Biochemist: What surface does the binder cover on this PilZ domain-containing protein from Electrothrix?

Target: MVDDSRFRKQDRVKLRGYIADITDGIYEYDAIVEDVSFEGLCLTDMSNKFAVEKKIYTAVIVGGPDADSYKLQVQPRWVRRHGDFIEVGFTVIRSPTKWKRFIRELIPKKGTVGMEGEWEHCSNLSVW

Starting binder: SKEEQEKALKELEELLEEMEALKDHLTTKVEKEFFDWGMEVLEYILNNPEKLPSHFEYLEFLTRVARRELARVKARIAQQ

Predicted complex (target, then binder):
Amino acid sequence: MVDDSRFRKQDRVKLRGYIADITDGIYEYDAIVEDVSFEGLCLTDMSNKFAVEKKIYTAVIVGGPDADSYKLQVQPRWVRRHGDFIEVGFTVIRSPTKWKRFIRELIPKKGTVGMEGEWEHCSNLSVW
Amino acid sequence: SKEEQEKALKELEELLEEMEALKDHLTTKVEKEFFDWGMEVLEYILNNPEKLPSHFEYLEFLTRVARRELARVKARIAQQ
Repeated sequence: MVDDSRFRKQDRVKLRGYIADITDGIYEYDAIVEDVSFEGLCLTDMSNKFAVEKKIYTAVIVGGPDADSYKLQVQPRWVRRHGDFIEVGFTVIRSPTKWKRFIRELIPKKGTVGMEGEWEHCSNLSVW
Repeated sequence: SKEEQEKALKELEELLEEMEALKDHLTTKVEKEFFDWGMEVLEYILNNPEKLPSHFEYLEFLTRVARRELARVKARIAQQ
């Protein structure tokens, strides 16, 4: 099918005030959420002891003014090193409906002003 | 429980106070942004204590990250 579905092509929305606990069932690692999309999750500030493997991890995302919580299944796609910590980009393999709704509300509507690459929502999410 | 929630808030406060004491050693962008953000969350909850129960899980996550950030900073200092 076309790989340019509108959900897969949407810009990532930068988040502030969200953190994640990621696990493979044996070890748990804390991280800070950098950005999100329907199909992607970028976590930063992860310990360089996180052994990035091509498998499915469970990520619990918590944050926002109401301290919402979301449980995702994710798979690493890339890793970037920043000294003592790493940044990992994930594909979201499985997500609950409330996560999809959350992401949909973060992304500007396509017919509004052609603002798909503008994420005014990021500044709003940093407010408590 | 209420006691657990108040303990978690106090622990976060203590960790962020310790990070503030080491402020000159917060050298990465991530460390600086986390410290600023953590202080904002702490102040929000202190000013809105009725939010503590609904934010308990979030505070636990913040506390774990604060411990890790502080440990990283302390390890860097110890290697000087």

Structural biologist: Its second and third helices lie across strands bearing the target's hydrophobic I19, I32, V60 and V62. Around these sit the target's basic K14 and R16, acidic D21, D30 and D45, and a loop containing P65 to A67. All structures and effects on binding here are predictions from modelled interfaces, not measurements.

Biochemist: What does the first trial, H55→Y in the binder's third helix, do?

Structural biologist: It is predicted to be harmful. Histidine hydrogen-bonds to the target's P65 backbone and rests against D66, A67 and W128. Tyrosine keeps the bond but packs only against A67, so the larger ring may fit this loop less well.

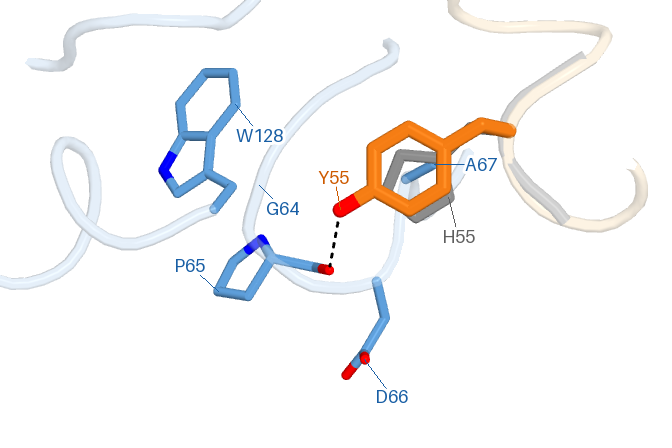
H55→Y near target P65, D66, A67 and W128, with the old side chain gray, the new one orange and target residues blue. Dashes in these pictures mark polar contacts in a single prediction; some don't hold up in repeat predictions, and the text doesn't count them.

Biochemist: And W37→D, in the second helix?

Structural biologist: The prediction is very harmful. Tryptophan lies over the target's G17 and I19, whereas the aspartate variant has no reliable placement. A small, charged group is probably a poor cover for that nonpolar patch.

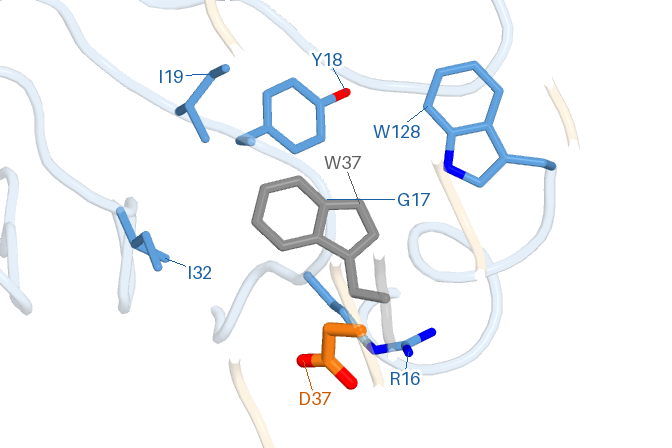
W37→D overlaid on the incumbent's pose, near target G17 and I19.

Biochemist: What about its neighbor, D36→E?

Structural biologist: That is also predicted to be very harmful. Aspartate only grazes the target's R16, yet with glutamate the binding arrangement becomes uncertain. The charge is unchanged, and the contacts don't explain the loss.

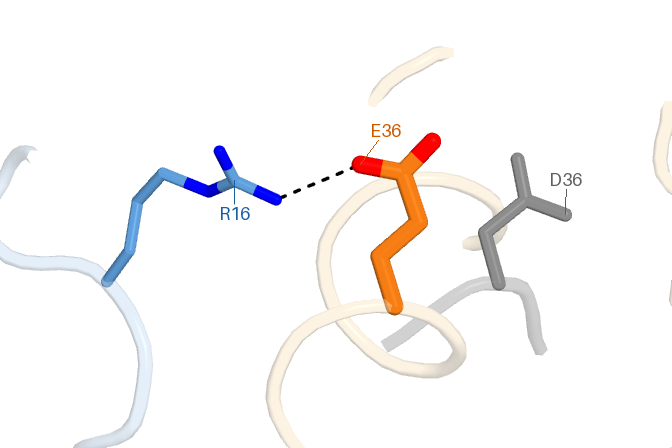
D36→E beside target R16.

Biochemist: How does L62→I fare in the third helix?

Structural biologist: It comes out as highly harmful. Leucine meets the target's I19, and isoleucine yields no dependable model of the complex. Branching nearer the backbone may spoil the fit despite the identical size.

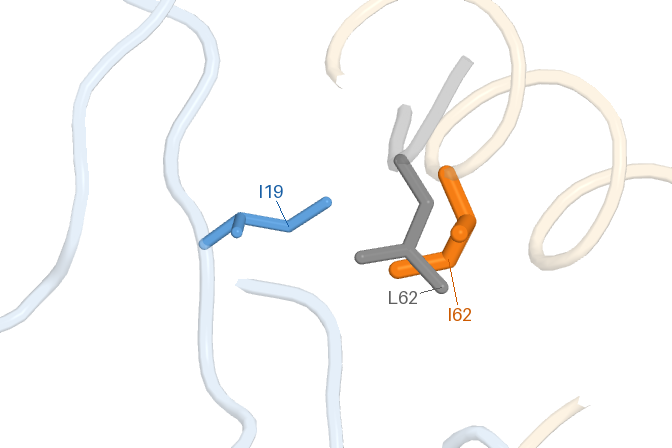
L62→I beside target I19.

Biochemist: Back at position 37, what does W37→L do?

Structural biologist: The models rate it very harmful, with no trustworthy docking. Together with the aspartate result, this suggests that hydrophobicity alone is insufficient, and the target's G17 and I19 favor a broad, flat ring.

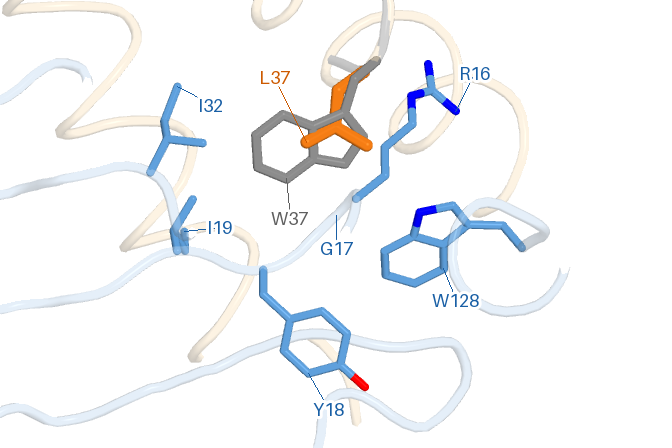
W37→L overlaid on the incumbent's pose, near target G17 and I19.

Biochemist: And F34→T, a turn earlier?

Structural biologist: Strongly harmful, by prediction. Phenylalanine leans on the target's I32, while the threonine variant cannot be placed with confidence. The shorter, more polar side chain probably leaves that hydrophobic residue uncovered.

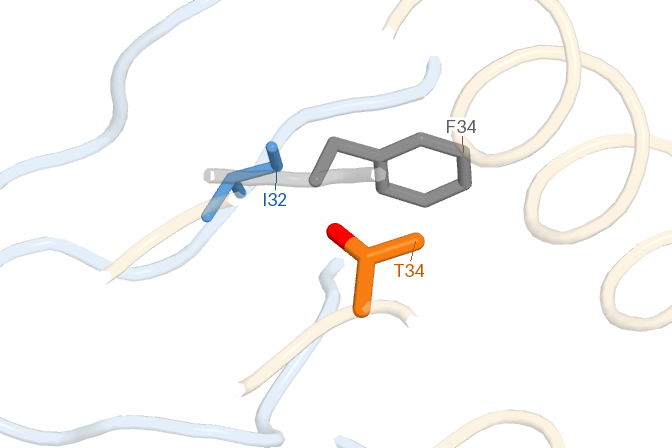
F34→T beside target I32.

Biochemist: What happens with Y58→F in the third helix?

Structural biologist: It is predicted to be very harmful. Tyrosine hydrogen-bonds to the target's G17 backbone and nestles among I19, V62, G63, A67 and W128. Phenylalanine leaves the pose in doubt, suggesting that the hydroxyl helps anchor the ring.

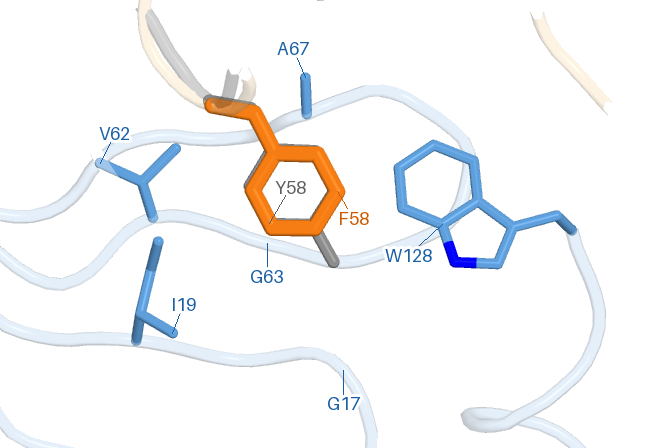
Y58→F overlaid on the incumbent's pose, near target G17, I19 and V62.

Biochemist: And T63→S, further along that helix?

Structural biologist: This swap is predicted to be very helpful, and the variant becomes the incumbent. Neither residue steadily touches the target, but the binder's D36 gains a salt bridge to target R16, and the binder's W37 now packs against that arginine. Removing a methyl group may let the helices settle differently, though that is an inference.

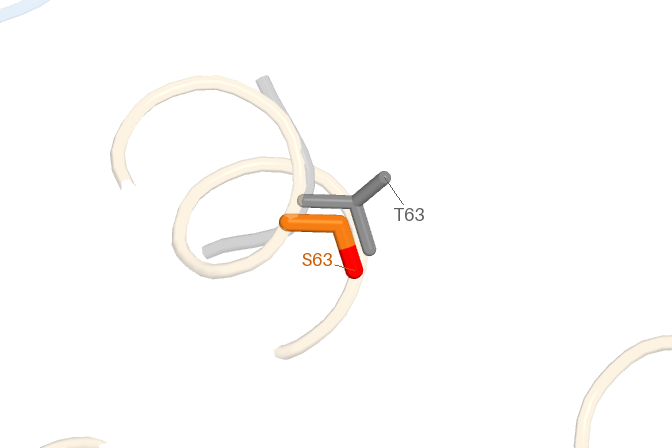
T63→S, with no target residue close enough to draw.

Biochemist: With S63 carried forward, what does H55→D do?

Structural biologist: The predicted effect is very harmful. Histidine still engages the target's P65, D66 and A67, but aspartate gives no convincing complex. It lacks the ring and might also repel target D66.

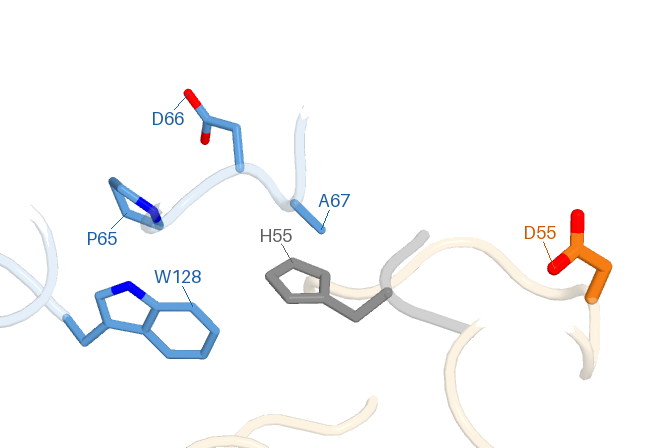
H55→D overlaid on the incumbent's pose, near target P65, D66 and A67.

Biochemist: And H55→Y on this incumbent?

Structural biologist: Here it is predicted to be very harmful. Tyrosine again keeps the target's P65 backbone bond and A67 contact while losing D66. Both replacements suggest that histidine's compact ring suits this loop.

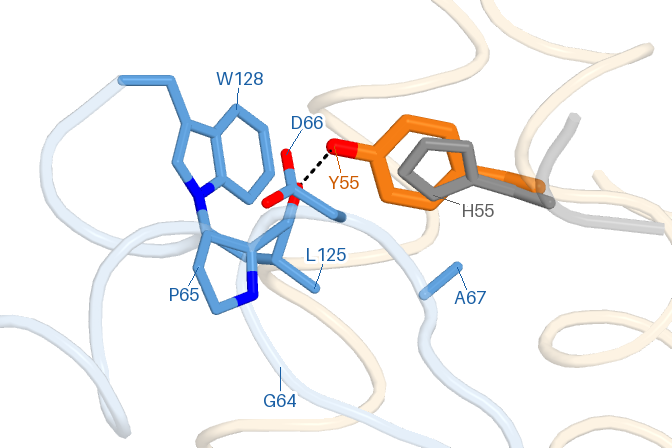
H55→Y near target P65, D66 and A67.

Biochemist: What comes of L62→Y?

Structural biologist: The models call it highly harmful. Tyrosine still reaches the target's I19, but the binder's V30, D36 and Y58 lose their hold on target D45, R16 and A67, respectively. As with isoleucine, a departure from leucine's shape seems to disturb the fit.

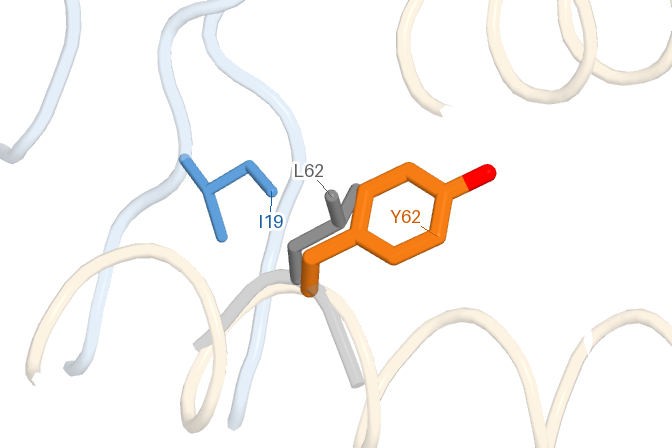
L62→Y beside target I19.

Biochemist: How about E40→Q in the second helix?

Structural biologist: Very harmful is the prediction. Glutamate forms a salt bridge with the target's R16, and the glutamine variant has no well-defined pose. Their sizes are similar, which points to the missing charge.

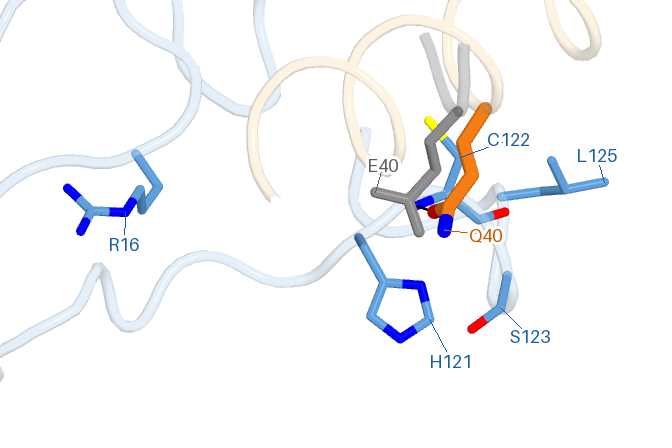
E40→Q near target R16, S123 and L125.

Biochemist: And E57→L in the third helix?

Structural biologist: It is predicted to be helpful, so L57 joins S63 in the incumbent. Glutamate packs against the target's V62 and hydrogen-bonds to S69, whereas leucine merely brushes both. The binder's R68 also stops packing against target D30. These contacts don't explain the gain, though leucine may favor the helix or spare a charge from sitting beside a hydrophobic surface.

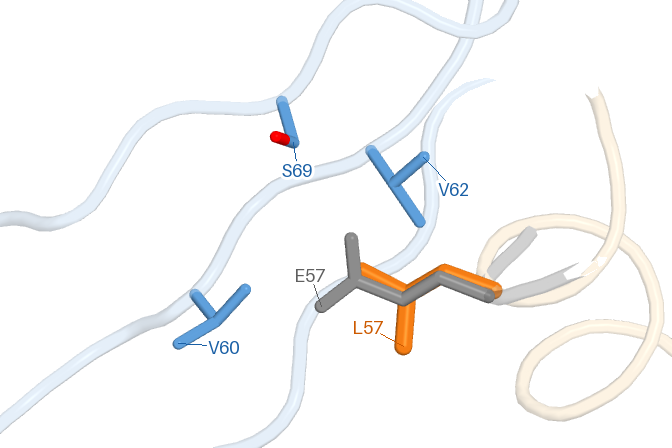
E57→L near target V60, V62 and S69.

Biochemist: What does Y58→W do next door?

Structural biologist: It emerges as very harmful, without a reliable docking. Tryptophan is bulkier and, like phenylalanine, lacks the hydroxyl. It probably cannot reproduce tyrosine's bond to the target's G17 backbone while fitting between I19 and V62.

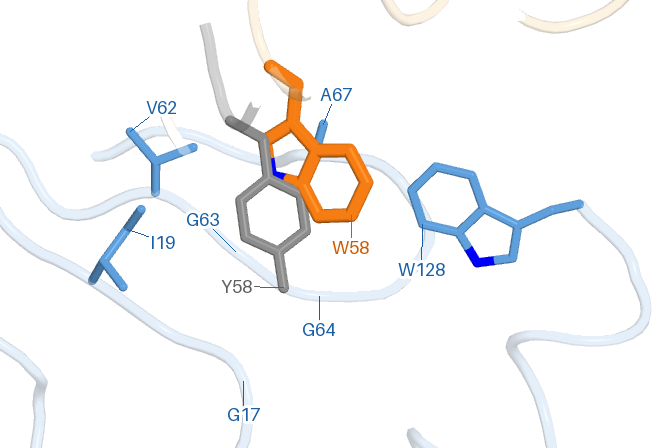
Y58→W near target G17, I19, V62 and A67.

Biochemist: And E13→D, in the first helix?

Structural biologist: That one is predicted to be harmless, with about the same result, and the incumbent stays. Neither acid makes steady contact with the target. The binder's R68 regains its packing against target D30, without evident benefit.

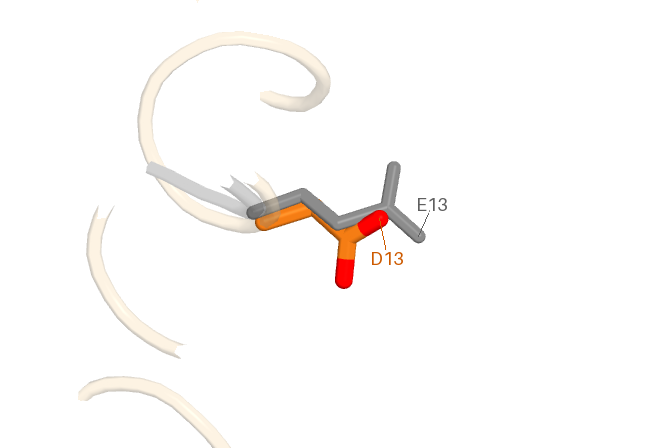
E13→D, with no target residue close enough to draw.

Biochemist: What about E40→N?

Structural biologist: The swap is predicted to be very harmful. Asparagine loses the bridge to the target's R16. The binder's F34 and V65 also slip off target I32 and D30, respectively, although its R72 picks up target F85. With both amides faring poorly, the negative charge seems important.

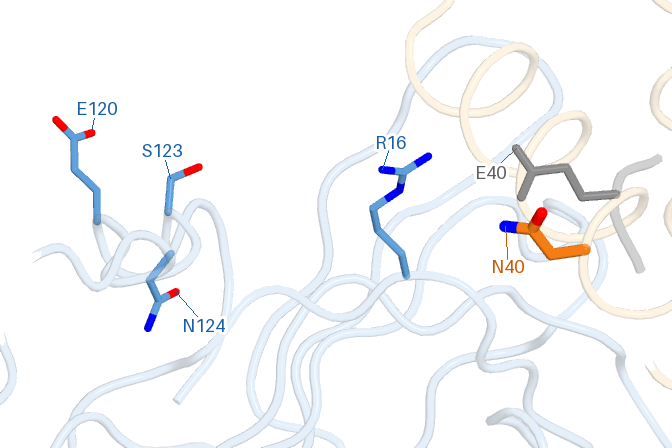
E40→N near target R16, E120, S123 and N124.

Biochemist: How does F61→N turn out in the third helix?

Structural biologist: Strongly harmful, the models say. Phenylalanine spans the target's I19, A20, D21, V60 and V62, while asparagine retains only I19. The binder's W37 shifts toward target Y18 and I32, and both it and binder D36 let go of target R16. A small amide probably cannot fill this largely hydrophobic space.

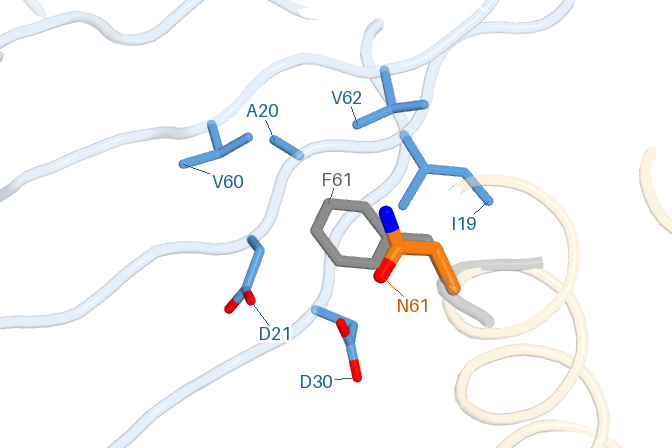
F61→N near target I19, A20, D21, V60 and V62.

Biochemist: And S54→A?

Structural biologist: It is predicted to be harmful. Either residue, in the third helix, only skims the target's A67. Yet the binder's D36 and W37 again leave target R16, and its F61 loses target A20, despite new contacts elsewhere. Serine may help set the helix's position, but its own contacts don't explain the result.

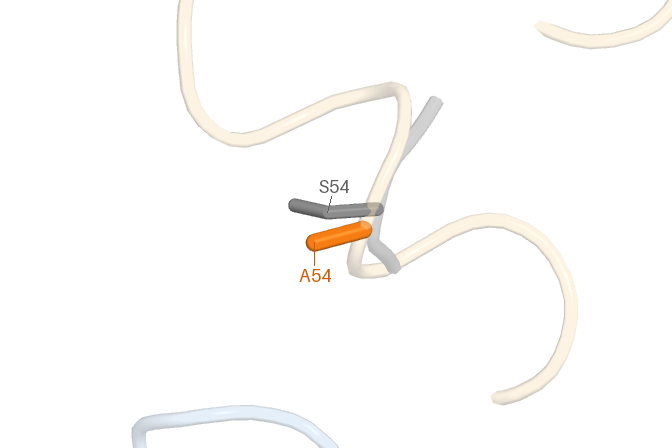
S54→A, with no target residue close enough to draw.

Biochemist: Which design comes out best overall?

Structural biologist: The one carrying T63→S and E57→L, which is predicted to bind far better than the start.

Final binder: SKEEQEKALKELEELLEEMEALKDHLTTKVEKEFFDWGMEVLEYILNNPEKLPSHFLYLEFLSRVARRELARVKARIAQQ

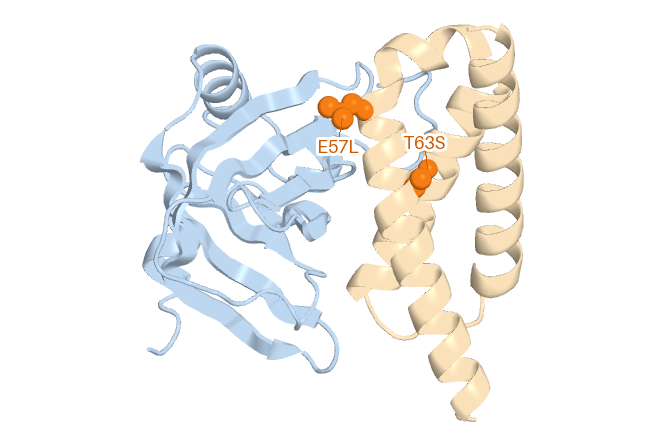
The final complex, with the target pale blue, the binder pale orange and the changed side chains as orange spheres.

Biochemist: So what does this target want from a binder?

Structural biologist: The predictions favor large aromatics over its hydrophobic strands: binder F34 on target I32, W37 across target R16, G17 and I19, and F61 from target I19 to V62. They also favor particular shapes, with the binder's Y58 bonding to the target's G17 backbone, H55 to the target's P65 backbone, and L62 fitting against target I19.

Around that core, they favor complementary charge. The binder's D36 and E40 pair with target R16, and its E33 with target K14. The binder's R64, R68 and R72 meet the target's acidic D21, D30 and D45, although no trial tests those arginines or E33. At the margins, the models prefer serine at binder positions 54 and 63 and leucine at 57.

They disfavor shrinking the aromatics, neutralizing binder E40, and even conservative swaps at binder positions 36, 58 and 62.